Scientist: The target is the UPF0250 protein MoryE10_24710 from Methylogaea oryzae: MSEAAQPLLTFPCDFPIKAMGRDGEGFEATVLELVRRHAPDLRENAVAIRPSRNGRYLSVTVTVRAVSQEQLDAIYRELSSSEAVLMAL

The starting antibody Fv is: VH: EVQLVQSGAEVKKPGSSVKVSCKASGGDFDLYIINWVRQAPGQGLEWMGGILPAFDEPNYAQKFQGRVTITADESTSTAYMELSSLRSEDTAVYFCARSMMPDSFSFDIWGQGTMVTVSS VL: QSVLTQPPSASGTPGLRVTISCSGSSSYLAFQDVNWYQHLPGTAPKLLIHSNDKRHSGVPDRFSGSKSGTSASLAISGLQSEDEADYYCAAFNYASSALVFGGGTKLTVL

The two are predicted to dock like this:
């Protein structure tokens, strides 16, 4: 019955990368720095920030124009290695 | 001590909807990620989706997109999963499970399960 | 496409060691954490291993996990009859924004 197969991404595409961390000094800047290592040409409106309801956490969404699976893998590797990033989607 | 308690078993007809509740006791519900996992008879575990109540943002498995709705009510510390347009293959035990940041994808506490039977 | 592949069955002898594999594509297993669950029919699943190799609280130290490249492994030493169960690996796949369970391994203790 169940099958875990998922559609492959078609590149290039606009891919929203969502990172969550504590609402504290520099979390947005940290996320941007990590993403820019592999996607340096972000558009002016690429970033959206949303606080949690209780204000303890931030969600930073960075929409990148992804050109390959390898690029996205590299970005998610950066995010997963950062202690400041509690969750990446 | 955190526990997840689910609503009771349901028998449904094809084409109808079911809504299963998952009430958390103990802990801080706003820190939880509540996930829904089902197991049909003779099958493995299948993730359906989850919700991060602090942001009120659900995330759904593609297979269930359009048929599943996951919500949370912080005032009652309860999450809900509603599955519509039921078919016989939706007969399964439905579990809720908790994770917490930063270990956001490990489910350390599970509800007892809710049997949903879809038959005509 | 992201699939976590486990052998459908495994067997082991009481007192000895058995391993259960879990493999997937490099796009997520190389850097995503793998979790392991034990599932006894009629009960809720139980978390055994999180973060690739960390035992969950209360899990006996004869259970261990490891990950190398695109492969993860659950090992059970000192195998006991109550270890007869279904075992699942799971990991998040960012490309589909979905958590994925492996197909499960039915362990028999002979």
């Amino acid at each position: 019955m169940s099958e875990a197969a998922q559609p492959l991404l078609t590149f290039p595409c606009d891919f929203p990368i969502k990172a969550m961390g504590r609402d504290g000094e520099g979390f947005e800047a940290t996320v941007l720095e990590l993403v820019r290592r592999h996607a340096p040409d972000l558009r002016e409106n690429a970033v959206a920030i949303r606080p949690s309801r209780n204000g303890r956490y931030l969600s930073v969404t960075v929409t990148v124009r992804a050109v390959s699976q390898e690029q996205l893998d590299a970005i998610y590797r950066e995010l997963s290695s950062s202690e400041a990033v509690l969750m990446a989607l | 001590e955190v526990q997840l308690v689910q609503s009771g078993a349901e028998v449904k007809k094809p084409g109808s909807s079911v809504k299963v509740s998952c009430k958390a006791s103990g802990g801080d519900f706003d820190l939880y990620i509540i996930n829904w996992v089902r197991q049909a008879p003779g099958q493995g575990l299948e993730w359906m989706g989850g919700i991060l109540p602090a942001f009120d943002e659900p995330n759904y498995a593609q297979k269930f997109q359009g048929r599943v709705t996951i919500t949370a009510d912080e005032s009652t510390s309860t999450a809900y999963m509603e599955l519509s347009s039921l078919r016989s293959e939706d007969t399964a035990v439905y579990f809720c499970a908790r994770s917490m940041m930063p270990d956001s994808f490990s489910f350390d506490i599970w509800g007892q399960g809710t049997m949903v039977t879809v038959s005509s | 496409q992201s699939v976590l592949t486990q052998p459908p069955s495994a067997s082991g002898t009481p007192g000895l060691r058995v391993t259960i594999s879990c493999s997937g594509s490099s796009s997520y297993l190389a850097f995503q954490d793998v979790n392991w669950y034990q599932h006894l029919p009629g009960t809720a699943p139980k978390l055994l291993i999180h973060s690739n190799d960390k035992r969950h609280s209360g899990v006996p130290d004869r259970f261990s996990g490891s990950k190398s490249g695109t492969s993860a492994s659950l090992a059970i030493s000192g195998l006991q009859s109550e270890d007869e169960a279904d075992y699942y690996c799971a990991a998040f796949n960012y490309a589909s924004s979905a958590l994925v369970f492996g197909g499960g391994t039915k362990l028999t203790v002979l």

How does it sit?

Colleague: Every structure and binding outcome here is predicted, with no measurements behind it. Numbering is sequential along each chain, and residues without a VH or VL label are the target's. In CDR-H2, VH Phe55 lies across Met20 and the strands around Pro51 and Leu58, while VH Glu57 pairs with Lys18 and Arg50. CDR-H3 covers Leu86, Met87 and Leu89. VL Tyr94, in CDR-L3, meets the helix bearing Gln69, Asp73 and Tyr76.

Scientist: Does VH phenylalanine 105 to proline, with VL alanine 98 to glycine, strengthen binding?

Colleague: No, predicted binding weakens. VH Phe105 rests on Met87 and Leu89; proline holds neither, and neighboring CDR-H3 contacts fade. VL position 98 has no lasting contact either way, so lost hydrophobic cover is the likelier cause.

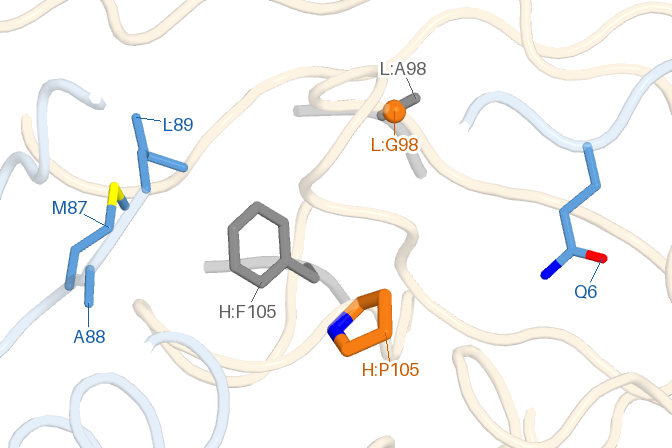
VH Phe105 to proline and VL Ala98 to glycine near Met87 and Leu89, with old side chains gray, new ones orange and target residues blue. The close-ups each come from a single predicted structure, whose polar contacts are dashed; the text counts only contacts that most of the models share.

Scientist: Do VH aspartate 30 to methionine and VL tyrosine 94 to leucine make it stick better?

Colleague: No, computed binding is worse. VL Tyr94 hydrogen-bonds to Gln69 and Asp73 and lies against Phe15, Leu72 and Tyr76. Leucine, with no hydroxyl, keeps only Phe15, and the antibody shifts. VH position 30 just grazes Asn54 in both.

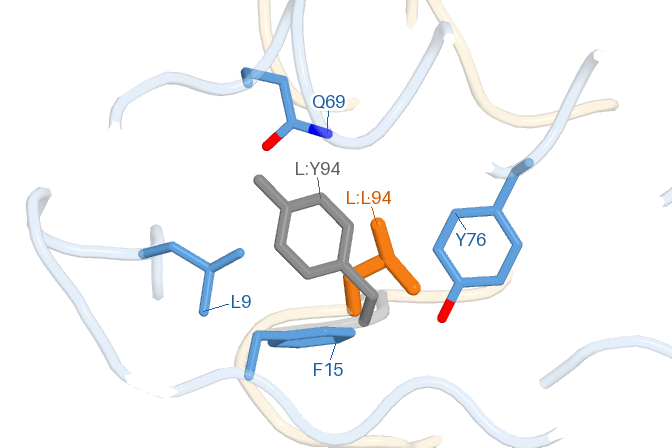
VL Tyr94 to leucine near Phe15, Gln69 and Tyr76, with the old binder overlaid on the new pose.

Scientist: What is the net effect of VH alanine 54 to isoleucine plus VL alanine 95 to leucine?

Colleague: A predicted gain, making this mutant the reference. VH Ile54 keeps the backbone hydrogen bond to Arg53 and adds packing against Ser52 and Tyr57. VL Leu95 settles against Leu9 and Gln69, where alanine hardly reaches the target. Either may help by filling spare room.

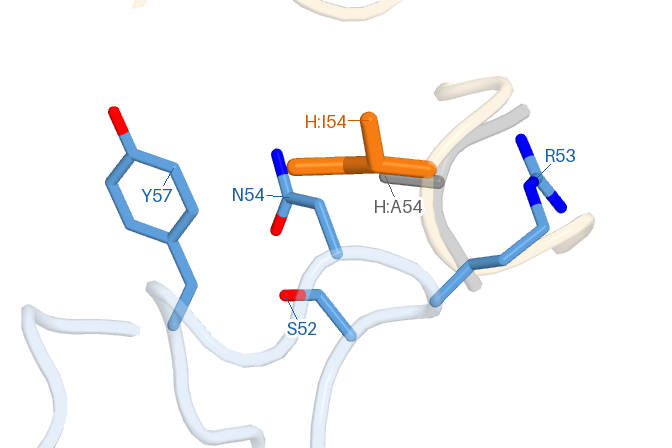
VH Ala54 to isoleucine beside Ser52, Arg53 and Tyr57.

Scientist: Is binding stronger with VH phenylalanine 55 to glutamate and VH proline 102 to tyrosine?

Colleague: No, it is predicted to be far weaker. VH Glu55 forms salt bridges with Lys18 and Arg50 but retains only Met20 from the ring's broad footprint. VH Tyr102 scarcely meets Leu86, on which proline sits. Placing a charge on a partly hydrophobic patch may be costly.

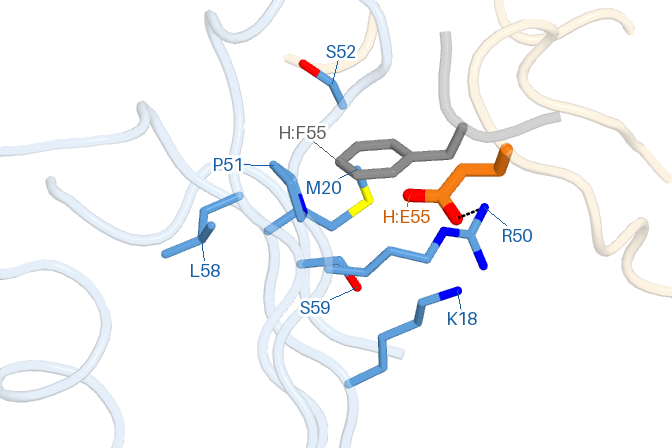
VH Phe55 to glutamate among Lys18, Met20 and Arg50.

Scientist: Do VL serine 96 to isoleucine and VL serine 97 to lysine improve the grip?

Colleague: Yes, modelled binding improves, and both carry forward. VL Ser97 only brushes Leu89. Lysine lays its long chain against Phe15 and Leu89 and hydrogen-bonds to Tyr76 and the backbones of Pro16 and Leu89. That probably explains the gain, since VL Ile96 finds no stable partner here.

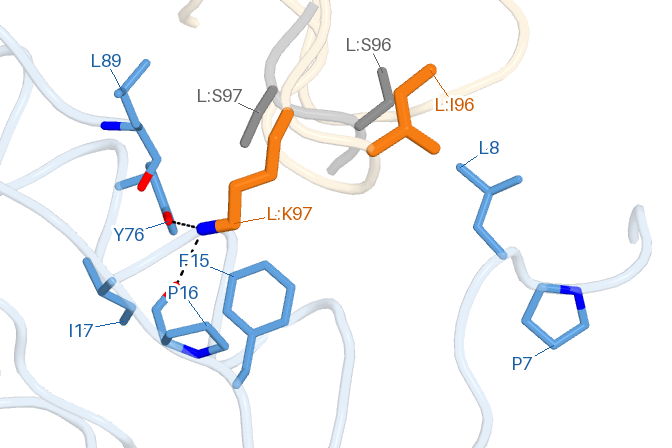
VL Ser96 to isoleucine and Ser97 to lysine near Phe15, Pro16, Tyr76 and Leu89.

Scientist: What comes of VH proline 102 to serine with VL alanine 30 to glutamate?

Colleague: No net effect is predicted, so the reference stays. VL Glu30 gains a salt bridge to Arg77, while VH Ser102 largely lets go of Leu86. These may cancel, or both may matter little.

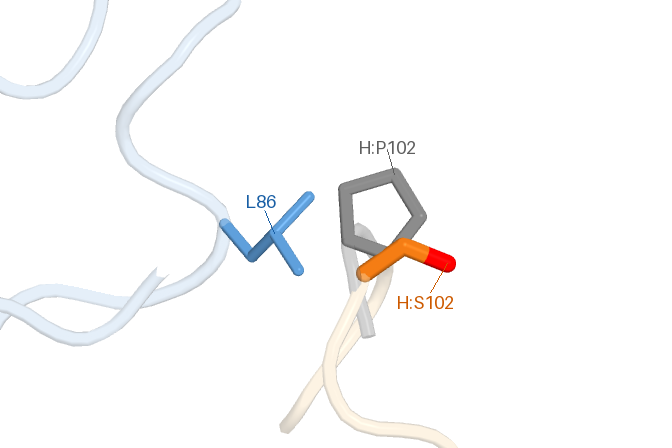
VH Pro102 to serine beside Leu86.

Scientist: Do VH aspartate 56 to methionine and VL tyrosine 94 to valine tighten binding?

Colleague: No, binding is expected to weaken. VH Met56 gains packing against Arg53, but VL Val94 keeps only Tyr76, giving up Phe15, Leu72 and the hydrogen bonding to Asp73. Valine seems too short and nonpolar for this spot.

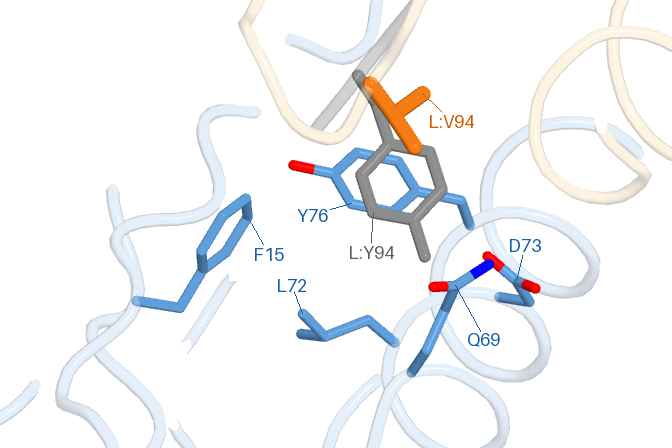
VL Tyr94 to valine facing Leu72, Asp73 and Tyr76.

Scientist: Does it hold better with VH glutamate 57 to aspartate and VL phenylalanine 31 to isoleucine?

Colleague: Yes, predicted binding improves, giving a new reference. The mutated residues actually touch less: VH Asp57 keeps Lys18 but loses Arg50, and VL Ile31 keeps Asp73 and Arg77 but loses Tyr76. VL Tyr94 also leaves Phe15 and Leu72. However, VL Ser26 and Ser27 now hydrogen-bond to Gln69, so perhaps CDR-L1 seats better.

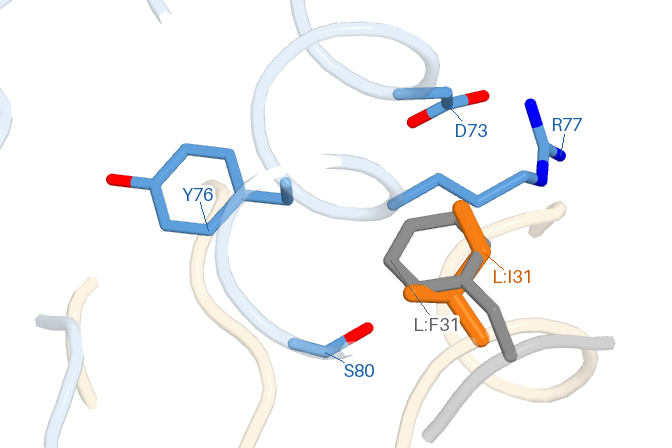
VL Phe31 to isoleucine against Asp73, Tyr76 and Arg77.

Scientist: And the net result of VH proline 102 to valine with VL tyrosine 94 to tryptophan?

Colleague: A computed loss. VL Trp94 covers Asp73 and Tyr76 and reaches Phe15, yet drops the hydrogen bond to Asp73, suggesting that aromatic bulk is not enough. VH Val102 slips off Leu86, and CDR-L1 loses its bonds to Gln69.

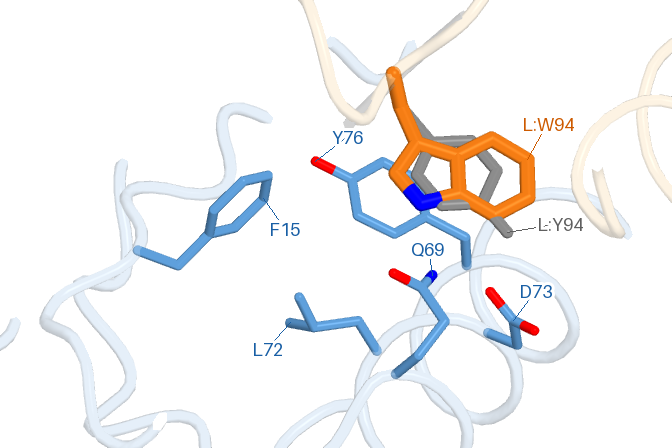
VL Tyr94 to tryptophan near Phe15, Asp73 and Tyr76.

Scientist: Do VL tyrosine 94 to lysine and VL leucine 95 to phenylalanine beat the reference?

Colleague: No, predicted binding falls sharply. VL Lys94 touches only Tyr76 and, despite its charge, does not pair with Asp73. VL Phe95 adds Leu72 to leucine's contacts, but hydrogen bonds to Arg53, Gln69 and Leu86 disappear elsewhere.

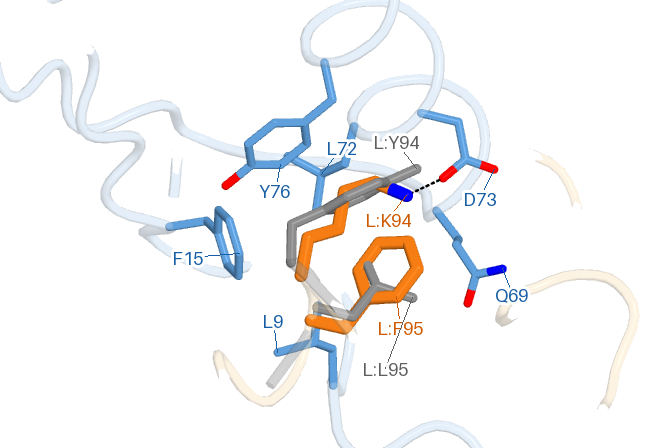
VL Tyr94 to lysine and Leu95 to phenylalanine near Leu9, Leu72, Asp73 and Tyr76.

Scientist: Do VH phenylalanine 105 to tyrosine and VL serine 27 to asparagine help it stick?

Colleague: No, modelled binding stays roughly level. VH Tyr105 keeps Met87 but not Leu89, and VL Asn27 loses serine's hydrogen bonds to Gln69 and Asp73. New CDR-L3 packing against Leu8 and Leu72 may compensate.

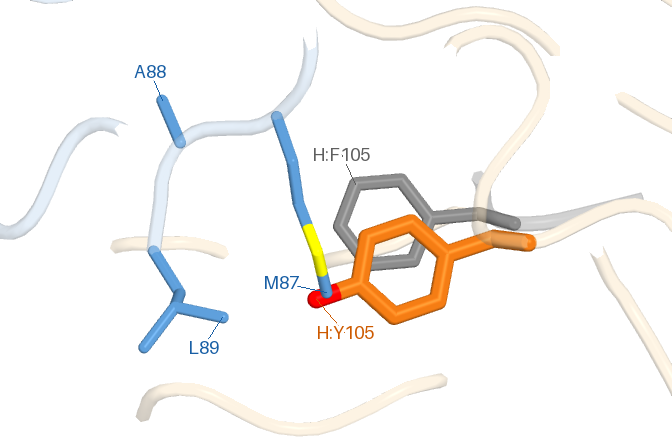
VH Phe105 to tyrosine beside Met87 and Leu89.

Scientist: What is the balance for VH proline 102 to leucine plus VL phenylalanine 92 to lysine?

Colleague: A large predicted loss. VH Leu102 still meets Leu86, but VL Lys92 trades packing on Leu89 for a hydrogen bond to the Ala88 backbone. VH Phe105 also loses Met87 and Leu89, so the charge may be disrupting a shared hydrophobic cluster.

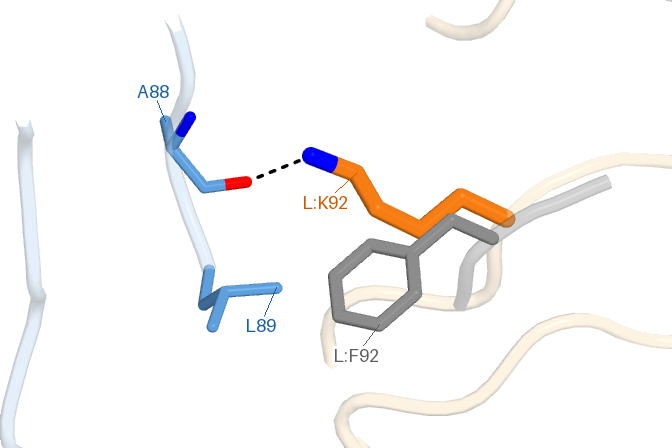
VL Phe92 to lysine beside Ala88 and Leu89.

Scientist: Do VH phenylalanine 55 to leucine and VL phenylalanine 92 to isoleucine give stronger binding?

Colleague: No, computed binding weakens. VH Leu55 keeps Met20, Ser52 and Ser59 but misses Pro51, Tyr57 and Leu58. VL Ile92 still touches Leu89. Both remain hydrophobic, so shape may be the issue at either site.

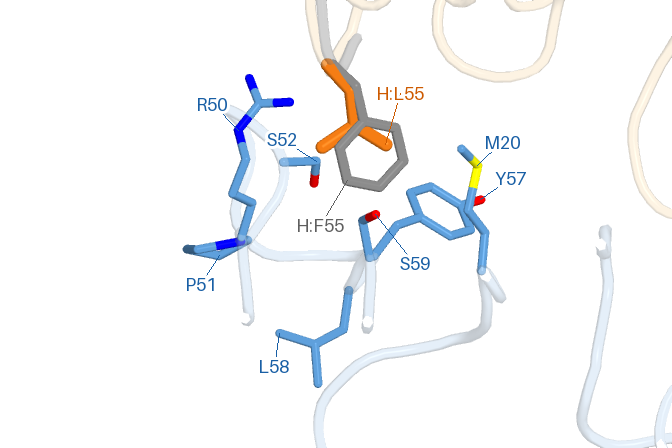
VH Phe55 to leucine near Met20, Pro51, Tyr57 and Leu58.

Scientist: Does it bind better with VH proline 53 to serine and VL phenylalanine 92 to histidine?

Colleague: No, the prediction is about even. VH Ser53 preserves the hydrogen bond to Arg53, which uses its backbone. VL His92 rests on Leu89 as phenylalanine does, suggesting that another flat ring can serve.

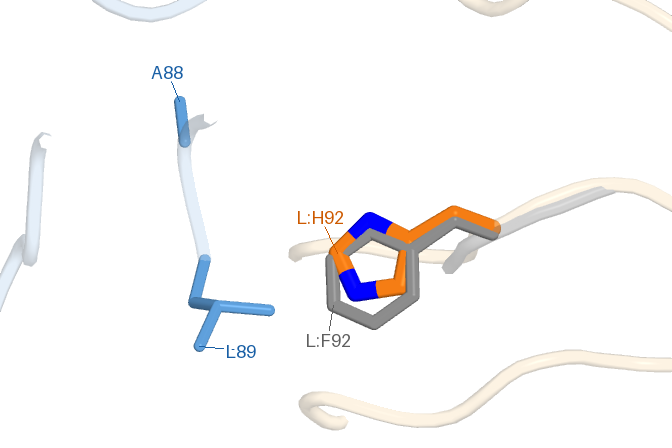
VL Phe92 to histidine beside Ala88 and Leu89.

Scientist: What is the overall effect of VH phenylalanine 55 to asparagine with VL leucine 95 to glutamate?

Colleague: Essentially none is predicted. VH Asn55 keeps only Met20 and the backbone bond to Arg50. VL Glu95 leaves Leu9 and hydrogen-bonds to Gln69, close to the like-charged Asp73. The contacts do not explain why so much lost packing is tolerated.

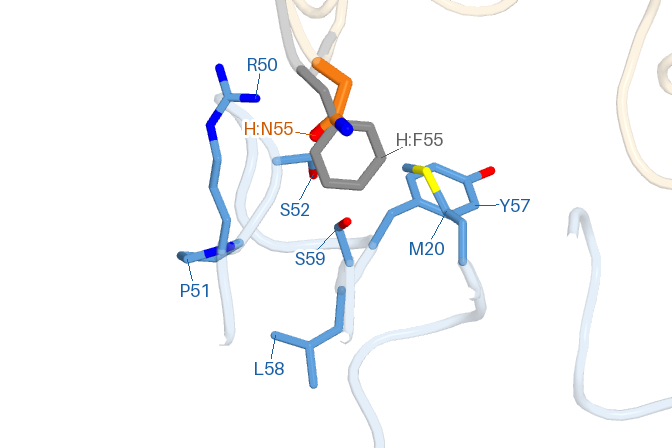
VH Phe55 to asparagine near Met20, Arg50 and Tyr57.

Scientist: Which design is best overall?

Colleague: The current reference, with VH Ile54 and Asp57 and VL Ile31, Leu95, Ile96 and Lys97. Its interface is confidently modelled, and it is predicted to bind far better than the start: VH: EVQLVQSGAEVKKPGSSVKVSCKASGGDFDLYIINWVRQAPGQGLEWMGGILPIFDDPNYAQKFQGRVTITADESTSTAYMELSSLRSEDTAVYFCARSMMPDSFSFDIWGQGTMVTVSS VL: QSVLTQPPSASGTPGLRVTISCSGSSSYLAIQDVNWYQHLPGTAPKLLIHSNDKRHSGVPDRFSGSKSGTSASLAISGLQSEDEADYYCAAFNYLIKALVFGGGTKLTVL

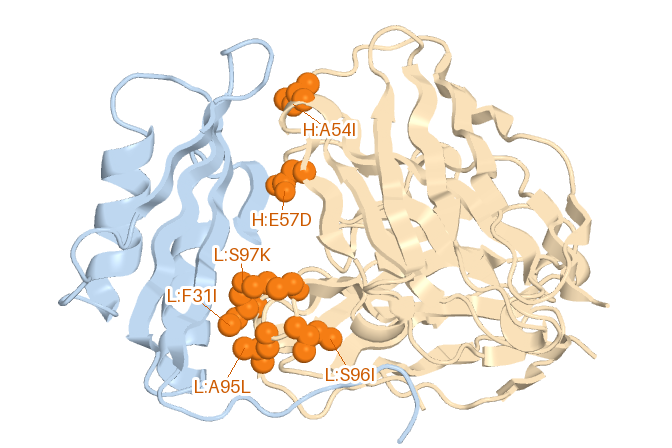
The final complex, with the target pale blue, the binder pale orange and side chains that differ from the start as orange spheres.

Scientist: So what does this target want?

Colleague: The predictions favor tyrosine at VL 94, hydrogen-bonded to Asp73, and lysine at VL 97, reaching Tyr76 and exposed target backbone. They favor rings at VH 105 and VL 92 over the Met87 and Leu89 patch, and larger aliphatic residues at VH 54 and VL 95 against Tyr57 and Leu9. VH Asp57 near Lys18 and VL Ile31 on the helix do well together. Phenylalanine covers the strands broadly from VH 55, though the asparagine mutant keeps pace.

They argue against replacing VL Tyr94, putting proline at VH 105, enlarging VH Pro102, or trading packing for charge at VH 55 or VL 92. Since the mutations come in pairs, each preference is an inference.